# Minibinder mutations against a Bradyrhizobium DNA methyltransferase

The binder covered a largely loop-built surface of a Bradyrhizobium DNA methyltransferase, where the target's N-terminal stretch lay beside a short helix and the loop following it. The patch mixed aromatic and proline side chains with polar groups and exposed backbone. The 94-residue minibinder met it mainly through its third and fourth helices.

Target sequence: MRSWPFDPLRMFGYDVVVIDPPTPFDTYSTSGQTKSGGGHYDTMPWEELAKMPFGQLARGNAVVLLWACPPTLHRSFWLLEQMGAKYKSELIWRKVTKNGKPRRGTGYRNAGYHESVLLGVFGDERQTHEQFRSMFDGIVREHSRKPDEFYEMVAACTPYAFRCDLFSRETRPGFDGWGSEHGKLDNPSVALVPEIEPGPAPLPLFFNGGNHV

Starting binder: SLIERIIKLLREFFKEEGFSPEAAERILDAFEELYKSGKFSKAQLESIYRQLKHYQKTGNAEGILYLLLYFARNSRKDNSEVIEAIEKRLAESR

Predicted structure:
């Protein structure tokens, strides 16, 4: 029997939806596509991602934060459109070392110093309680791990939001995680955050001159 | 009105996907119950509408079936038969 794909998350339960999709290798041109060994690892074709009902996560209007790699940015815009979100802006993760120096990453065509997050909305335009920074420094840690600084910024900017983190590999404070690899980066002794009790009536994501709106 | 548009699109979905008139009516009753009880915000109703429009463009019924389960499961009525039928359709789809 088929369940809702995001179980045990709540349908219509979230104000902030972070998505880090396991997309296929962008460079699977004729040679890489056919037999590189990457085609069967824990990735999901873009067309399959586009079928997922991401919009059903939105409690009302919601902010979408879609991680995107520079080489496949055009596919990420397409995915955002396919899920029914409206693109609003881009946030830039500037990669740094623990000492704050620029961290040179790897890249096929250039040295990768950043990754992007596409900021979109489900429904009407929303402004967070505090604005996200359009660029933020985040320490590069384990391979493919997204920076703690991003999740800290998102939580700090949305203090009253219900938040989920899709295709997550670890539990982030204040986020309900989901994904086939969820928890693999966690210490096994770390319990999932208990179900967040409904807060007071949610503040609008768009600030109207007071926290009562 | 937005509600009338949603109901119209739901009826079109039921026809296209071969739901019985009895099942379709039970699901519509569940949706109207939830709407009238204030379960859905304006933004949620707009989301439901957009997902139904997306179905019309793509033919992908799976997302809509999850919405129908939500309606039937959150209704005060016993919709066990309809829920089981929807779950069967989901098990057969991709």
């Amino acid at each position: 029997m088929r369940s809702w794909p995001f179980d045990p998350l709540r349908m219509f339960g979230y104000d902030v939806v972070v998505i880090d999709p396991p997309t296929p290798f962008d460079t699977y041109s004729t040679s890489g596509q056919t037999k590189s060994g990457g085609g069967h690892y824990d990735t999901m074709p873009w067309e399959e991602l586009a079928k997922m009902p991401f919009g059903q996560l939105a409690r009302g209007n919601a902010v979408v934060l879609l991680w995107a790699c520079p080489p496949t940015l055009h596919r990420s815009f397409w995915l955002l459109e396919q899920m029914g979100a409206k693109y609003k802006s881009e946030l830039i993760w500037r990669k740094v070392t623990k000492n704050g120096k620029p961290r040179r990453g790897t890249g096929y065509r250039n040295a990768g110093y950043h990754e992007s997050v596409l900021l979109g909305v489900f429904g009407d335009e929303r402004q967070t309680h505090e604005q996200f920074r359009s660029m933020f420094d985040g320490i590069v840690r384990e391979h493919s791990r997204k920076p703690d600084e991003f999740y800290e910024m998102v939580a700090a900017c949305t203090p009253y939001a219900f938040r989920c983190d899709l295709f997550s590999r670890e539990t982030r404070p204040g986020f309900d995680g989901w994904g086939s690899e969820h928890g693999k980066l966690d210490n096994p002794s770390v319990a999932l955050v208990p179900e967040i009790e409904p807060g007071p009536a949610p503040l609008p994501l768009f600030f109207n001159g007071g926290n009562h709106v | 009105s937005l509600i009338e548009r949603i109901i119209k699109l739901l009826r079109e979905f039921f026809k296209e996907e071969g739901f019985s008139p009895e099942a379709a009516e039970r699901i519509l009753d569940a949706f109207e119950e939830l709407y009238k009880s204030g379960k859905f915000s304006k933004a949620q109703l707009e989301s439901i509408y957009r997902q139904l429009k997306h179905y019309q463009k793509t033919g992908n019924a799976e997302g809509i079936l999850y919405l129908l389960l939500y309606f039937a499961r959150n209704s005060r009525k016993d919709n066990s038969e309809v829920i089981e039928a929807i779950e069967k359709r989901l098990a057969e789809s991709r």

None of these binders was made or assayed, so every structure and outcome here was computed rather than measured. Each mutant was built on the current lead, the best design up to that point, and compared with it.

## R50M

R50M, in helix 3, made the modelled interaction weaker. The binder's Arg50 had rested against target Gly123, whereas methionine only grazed target Gly84. A long polar side chain probably suited this backbone-rich edge better. The starting design remained the current lead.

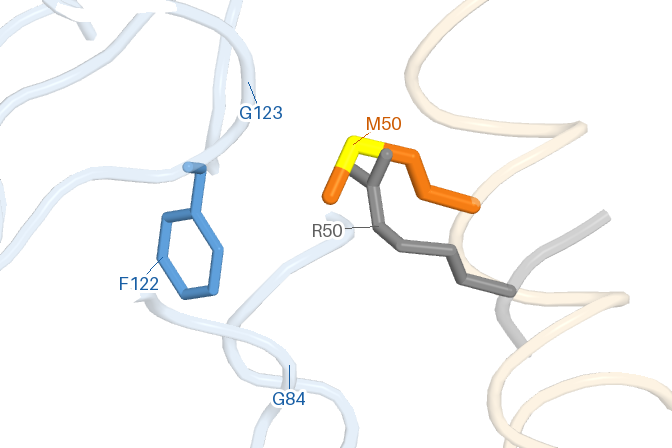
R50M beside target Gly84, Phe122 and Gly123, with the old side chain gray, the new one orange and target residues blue. Only one of the repeated predictions is pictured each time, with dashes for its possible hydrogen bonds; some don't hold up in repeat predictions, and the text doesn't count them.

## L90Y

The helix 5 mutation L90Y was predicted to be neutral and was not kept. Leucine had packed against target Arg2. Tyrosine lay against target Met1 instead, the pose shifted, and binder Glu87 picked up Arg2, apparently trading one contact for an equivalent.

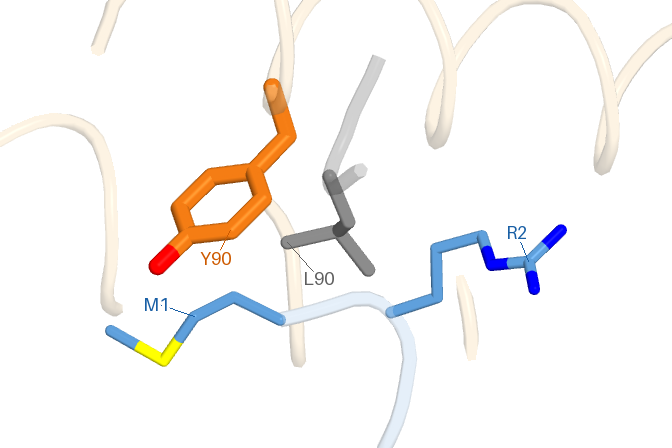
L90Y with target Met1 and Arg2.

## E62A

With E62A, in helix 4, the modelled interaction was essentially unchanged, and glutamate stayed. Its salt bridge to target Arg2 disappeared, and alanine made no lasting contact. Salt bridges near a chain end often contribute little, because water competes for both charges.

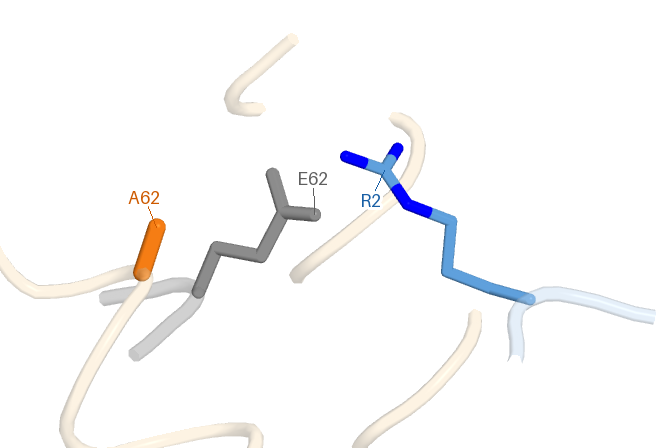
E62A with target Arg2.

## N60Q

N60Q, in the loop before helix 4, underperformed in silico and was dropped. Asparagine had brushed target Lys51, and the longer glutamine brushed target Ala50. Such faint contacts did not explain the loss.

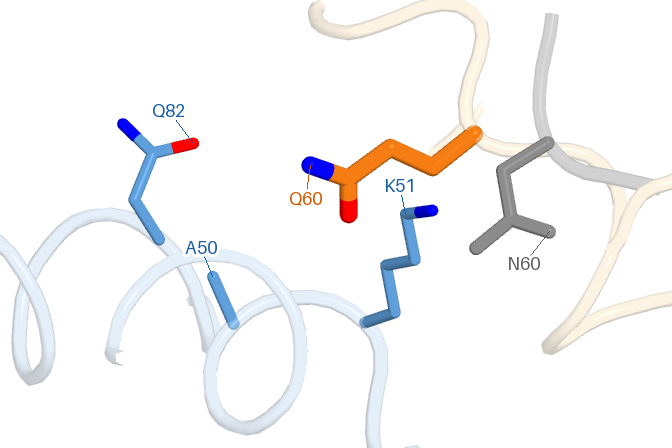
N60Q near target Ala50, Lys51 and Gln82.

## G63A

G63A, in helix 4, was predicted to be beneficial and became the current lead. Both residues made a backbone hydrogen bond to target Gln56, so the gain did not come from a new contact at this position. Alanine favors helices more than glycine and may have steadied the backbone presenting that bond.

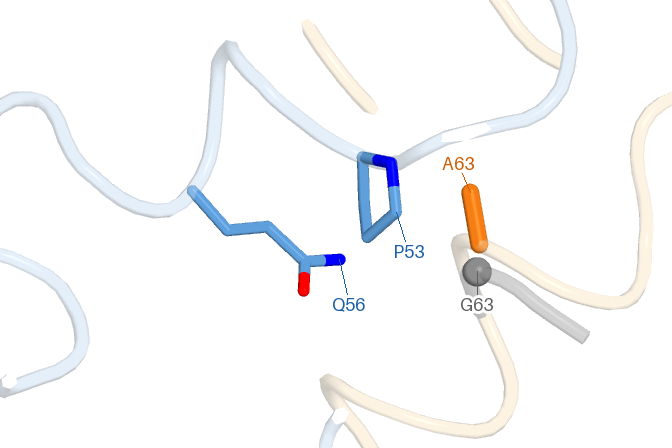
G63A with target Pro53 and Gln56.

## A63Y

At the same position, A63Y underperformed the current lead in silico. Tyrosine kept the bond to target Gln56 and added packing against target Met52 and Pro53. However, binder Asn60 lost the hydrogen bond it made in the lead to the target's Lys51 backbone, and binder Ala43 left target Gly60. The ring seemingly displaced its neighbors, so alanine was retained.

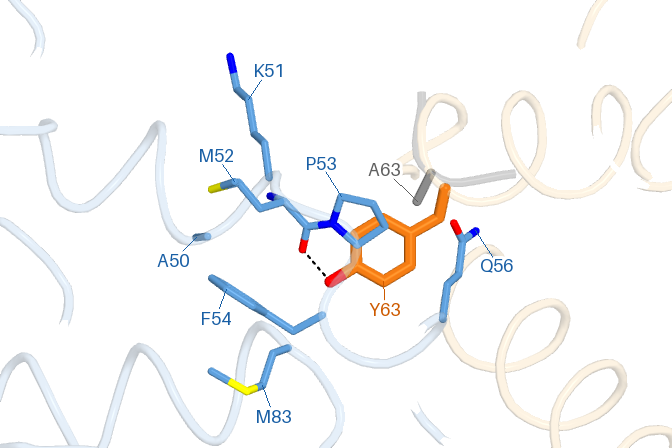
A63Y among target residues including Lys51, Met52, Pro53 and Gln56.

## Q44Y

The modelled interaction became far weaker with Q44Y, in helix 3, which was discarded. Glutamine had both packed against target Phe12 and hydrogen-bonded to the target's Arg59 backbone; tyrosine kept only the packing. Binder Ser47 and Tyr66 gained contacts, but Ala43 came away from target Gly60 and Leu67 from target Gln56. The site appeared to need a slim polar group able to reach backbone.

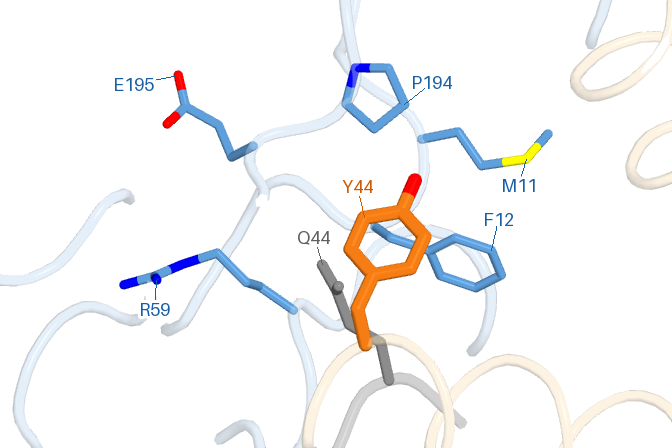
Q44Y with target Met11, Phe12 and Arg59.

## Y66K

Y66K, in helix 4, was predicted to be strongly deleterious, and tyrosine stayed. Its ring had lain against target Trp4, Pro5 and Pro53, the kind of flat, nonpolar surfaces that suit an aromatic partner. The lysine mutant could not be placed reliably on the target, so its contacts were uncertain, but the result suggested that the ring was an anchor.

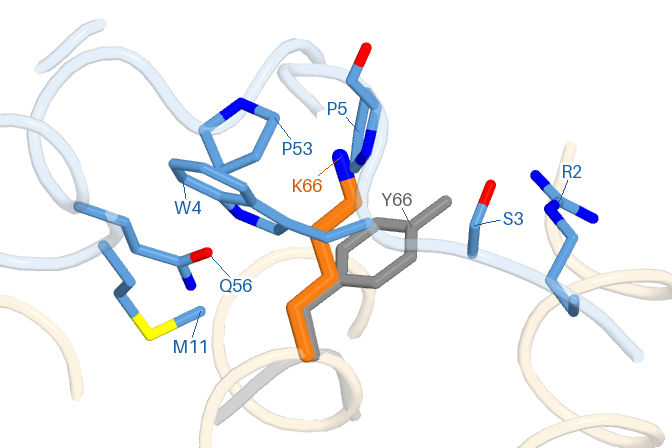
Y66K, laid onto the earlier design's pose, near target Trp4, Pro5 and Pro53.

## N60A

N60A weakened the modelled interaction and was set aside. In the current lead, the loop asparagine hydrogen-bonded to the target's Lys51 backbone. Alanine, which has no polar side-chain group, made no persistent contact, and the missing bond was the likely cost.

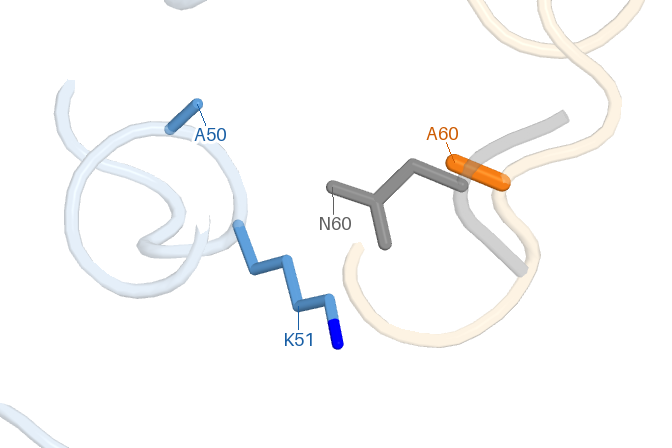
N60A with target Ala50 and Lys51.

## Y55G

Y55G, in helix 3, outperformed the current lead in silico and replaced it. Neither tyrosine nor glycine touched the target consistently, and elsewhere binder Ala43 lost its packing against target Gly60. The contacts left this gain unexplained, particularly as glycine usually destabilizes helices.

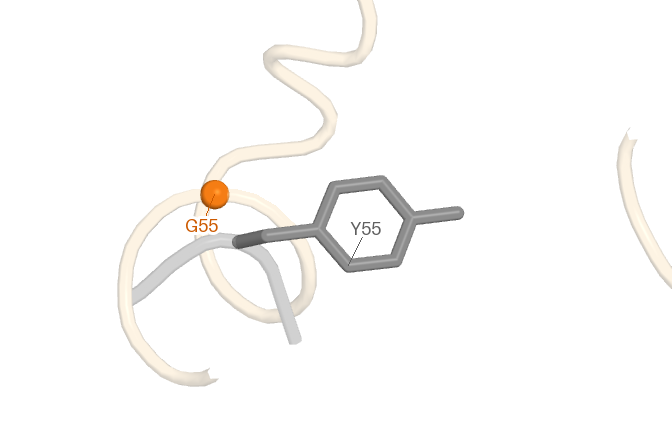
Y55G, with no target residue close enough to be drawn.

## N60K

The loop mutation N60K was predicted to be neutral, so asparagine remained. In place of the bond to target Lys51, lysine hydrogen-bonded to the backbones of target Ala50 and Gln82 and to the Gln82 side chain. Binder Arg73 also gained a bond to the target's Arg2 backbone. A different donor could apparently compensate by reaching other acceptors.

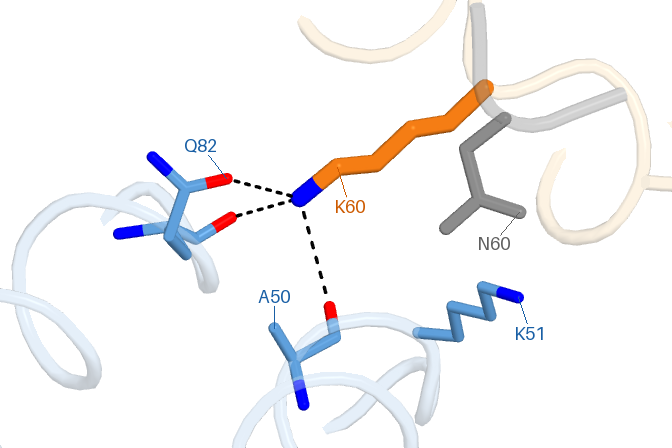
N60K with target Ala50, Lys51 and Gln82.

## N60E

N60E made the modelled interaction weaker and was not adopted. Glutamate lost the bond to the target's Lys51 backbone and found no stable substitute, while binder Leu67 slipped off target Gln56. A carboxylate cannot donate to backbone carbonyls. Since glutamine had also fallen short, this position probably needed a donor with suitable geometry.

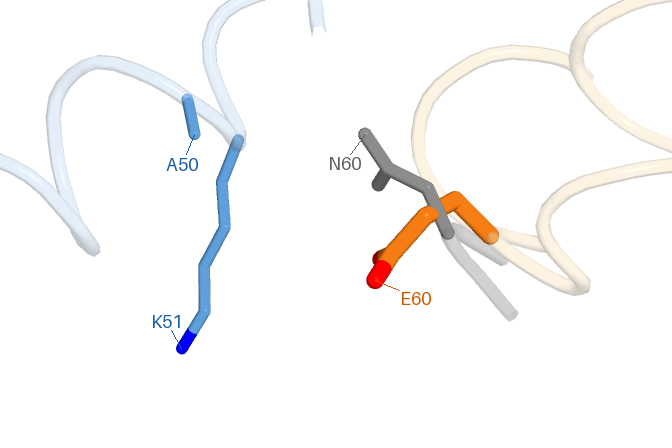
N60E with target Ala50 and Lys51.

## R94Q

R94Q, at the binder's C-terminus, performed on a par with the current lead in silico and was not kept. Arginine had packed against target Arg2 despite their like charges; glutamine made no sustained contact. Binder Glu62, Tyr66 and Leu90 also lost their interactions with Arg2, which may have offset any relief of repulsion.

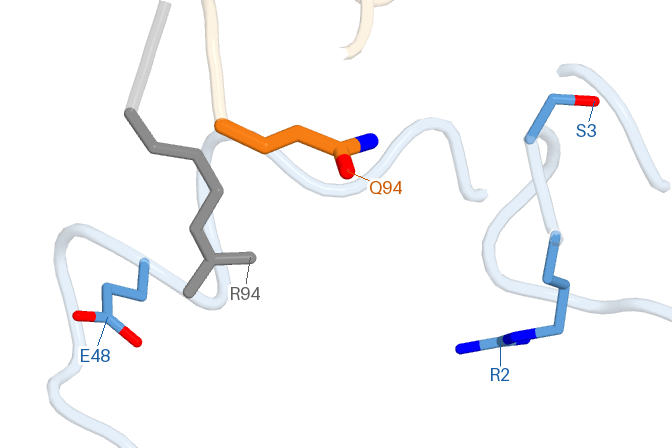
R94Q near target Arg2, Ser3 and Glu48.

## R94K

R94K likewise left the modelled interaction about the same, and arginine stayed. Lysine preserved the positive charge but no longer contacted target Arg2. Together, the two mutants suggested that this terminal side chain mattered little.

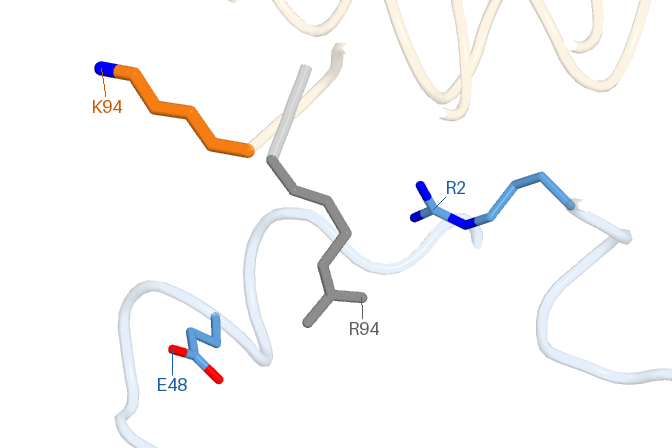
R94K near target Arg2 and Glu48.

## S47D

S47D, in helix 3, was predicted to be deleterious and was dropped. Serine had lightly touched target Phe12, Gly55 and Gly60. Aspartate pressed against Phe12, plausibly at the cost of stripping water from a charge beside a nonpolar ring. Binder Tyr66 also lost a hydrogen bond to target Arg2, and Arg94 lost its packing there.

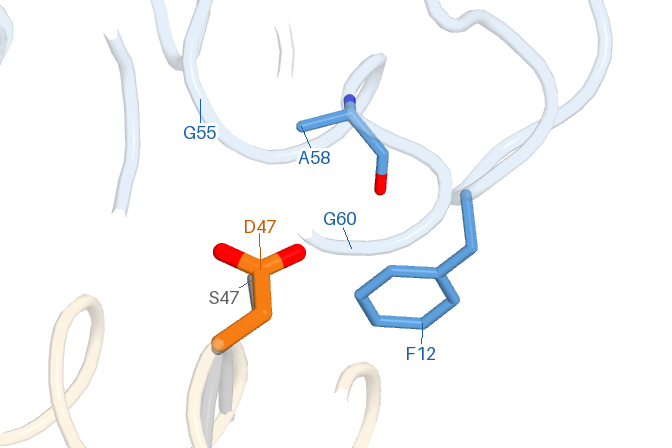
S47D with target Phe12, Gly55, Ala58 and Gly60.

## L67I

With L67I, in helix 4, the modelled interaction got stronger, and the mutant became the current lead. Isoleucine packed against target Phe12 and Gln56 as leucine had, and binder Gln51 gained contact with Phe12. The different branching may have let neighboring side chains close more snugly around the ring.

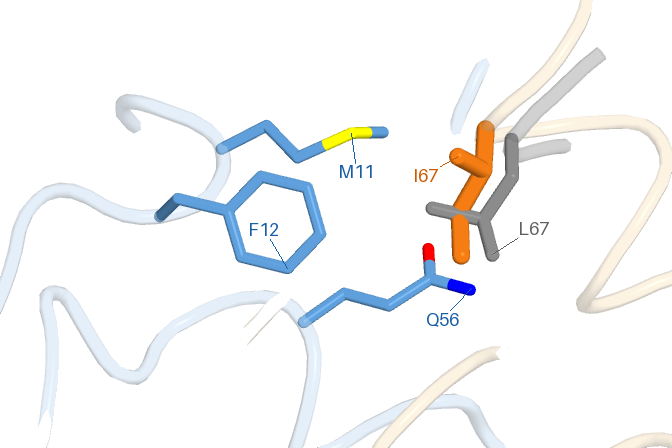
L67I with target Met11, Phe12 and Gln56.

## The final design

The best design carried G63A, Y55G and L67I. It outperformed the starting binder in silico by a wide margin, and its interface was predicted with confidence.

Final binder: SLIERIIKLLREFFKEEGFSPEAAERILDAFEELYKSGKFSKAQLESIYRQLKHGQKTGNAEAILYILLYFARNSRKDNSEVIEAIEKRLAESR

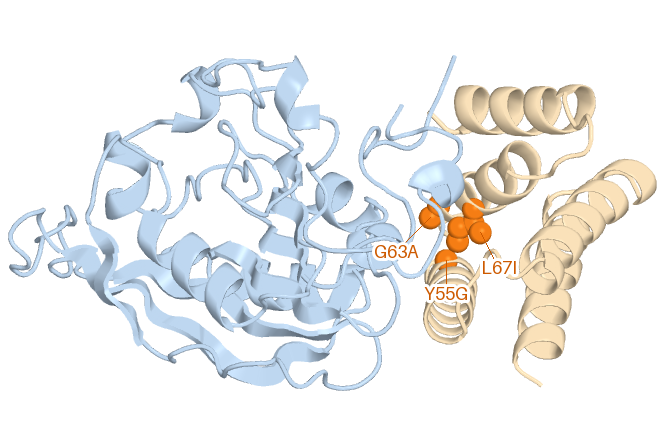
The final complex, with the target pale blue, the binder pale orange and side chains that differ from the start shown as orange spheres.

## What the predictions favored on this target

The predictions favored an aromatic ring at binder position 66, against target Trp4, Pro5 and Pro53, and close packing around target Phe12. Isoleucine was preferred to leucine at position 67, with binder Ile48 and Gln51 also meeting Phe12 and Tyr70 covering target Met11. At position 63, beside target Gln56, alanine did better than either glycine or tyrosine.

Around that core, the models favored polar side chains that reached target backbone: the binder's Gln44 and Ser47 near target Phe12, Ala58 and Arg59, its Arg50 near target Gly60 and Gly123, and asparagine or lysine at binder position 60. Glycine was preferred to tyrosine at binder position 55, for no evident reason. The tested changes at positions 62, 90 and 94, all facing the target's N-terminus, made little predicted difference.

The predictions argued most strongly against lysine at 66 and tyrosine at 44. They also disfavored a bulky ring at 63, methionine at 50, acidic side chains at 47 or 60, and alanine or glutamine at 60.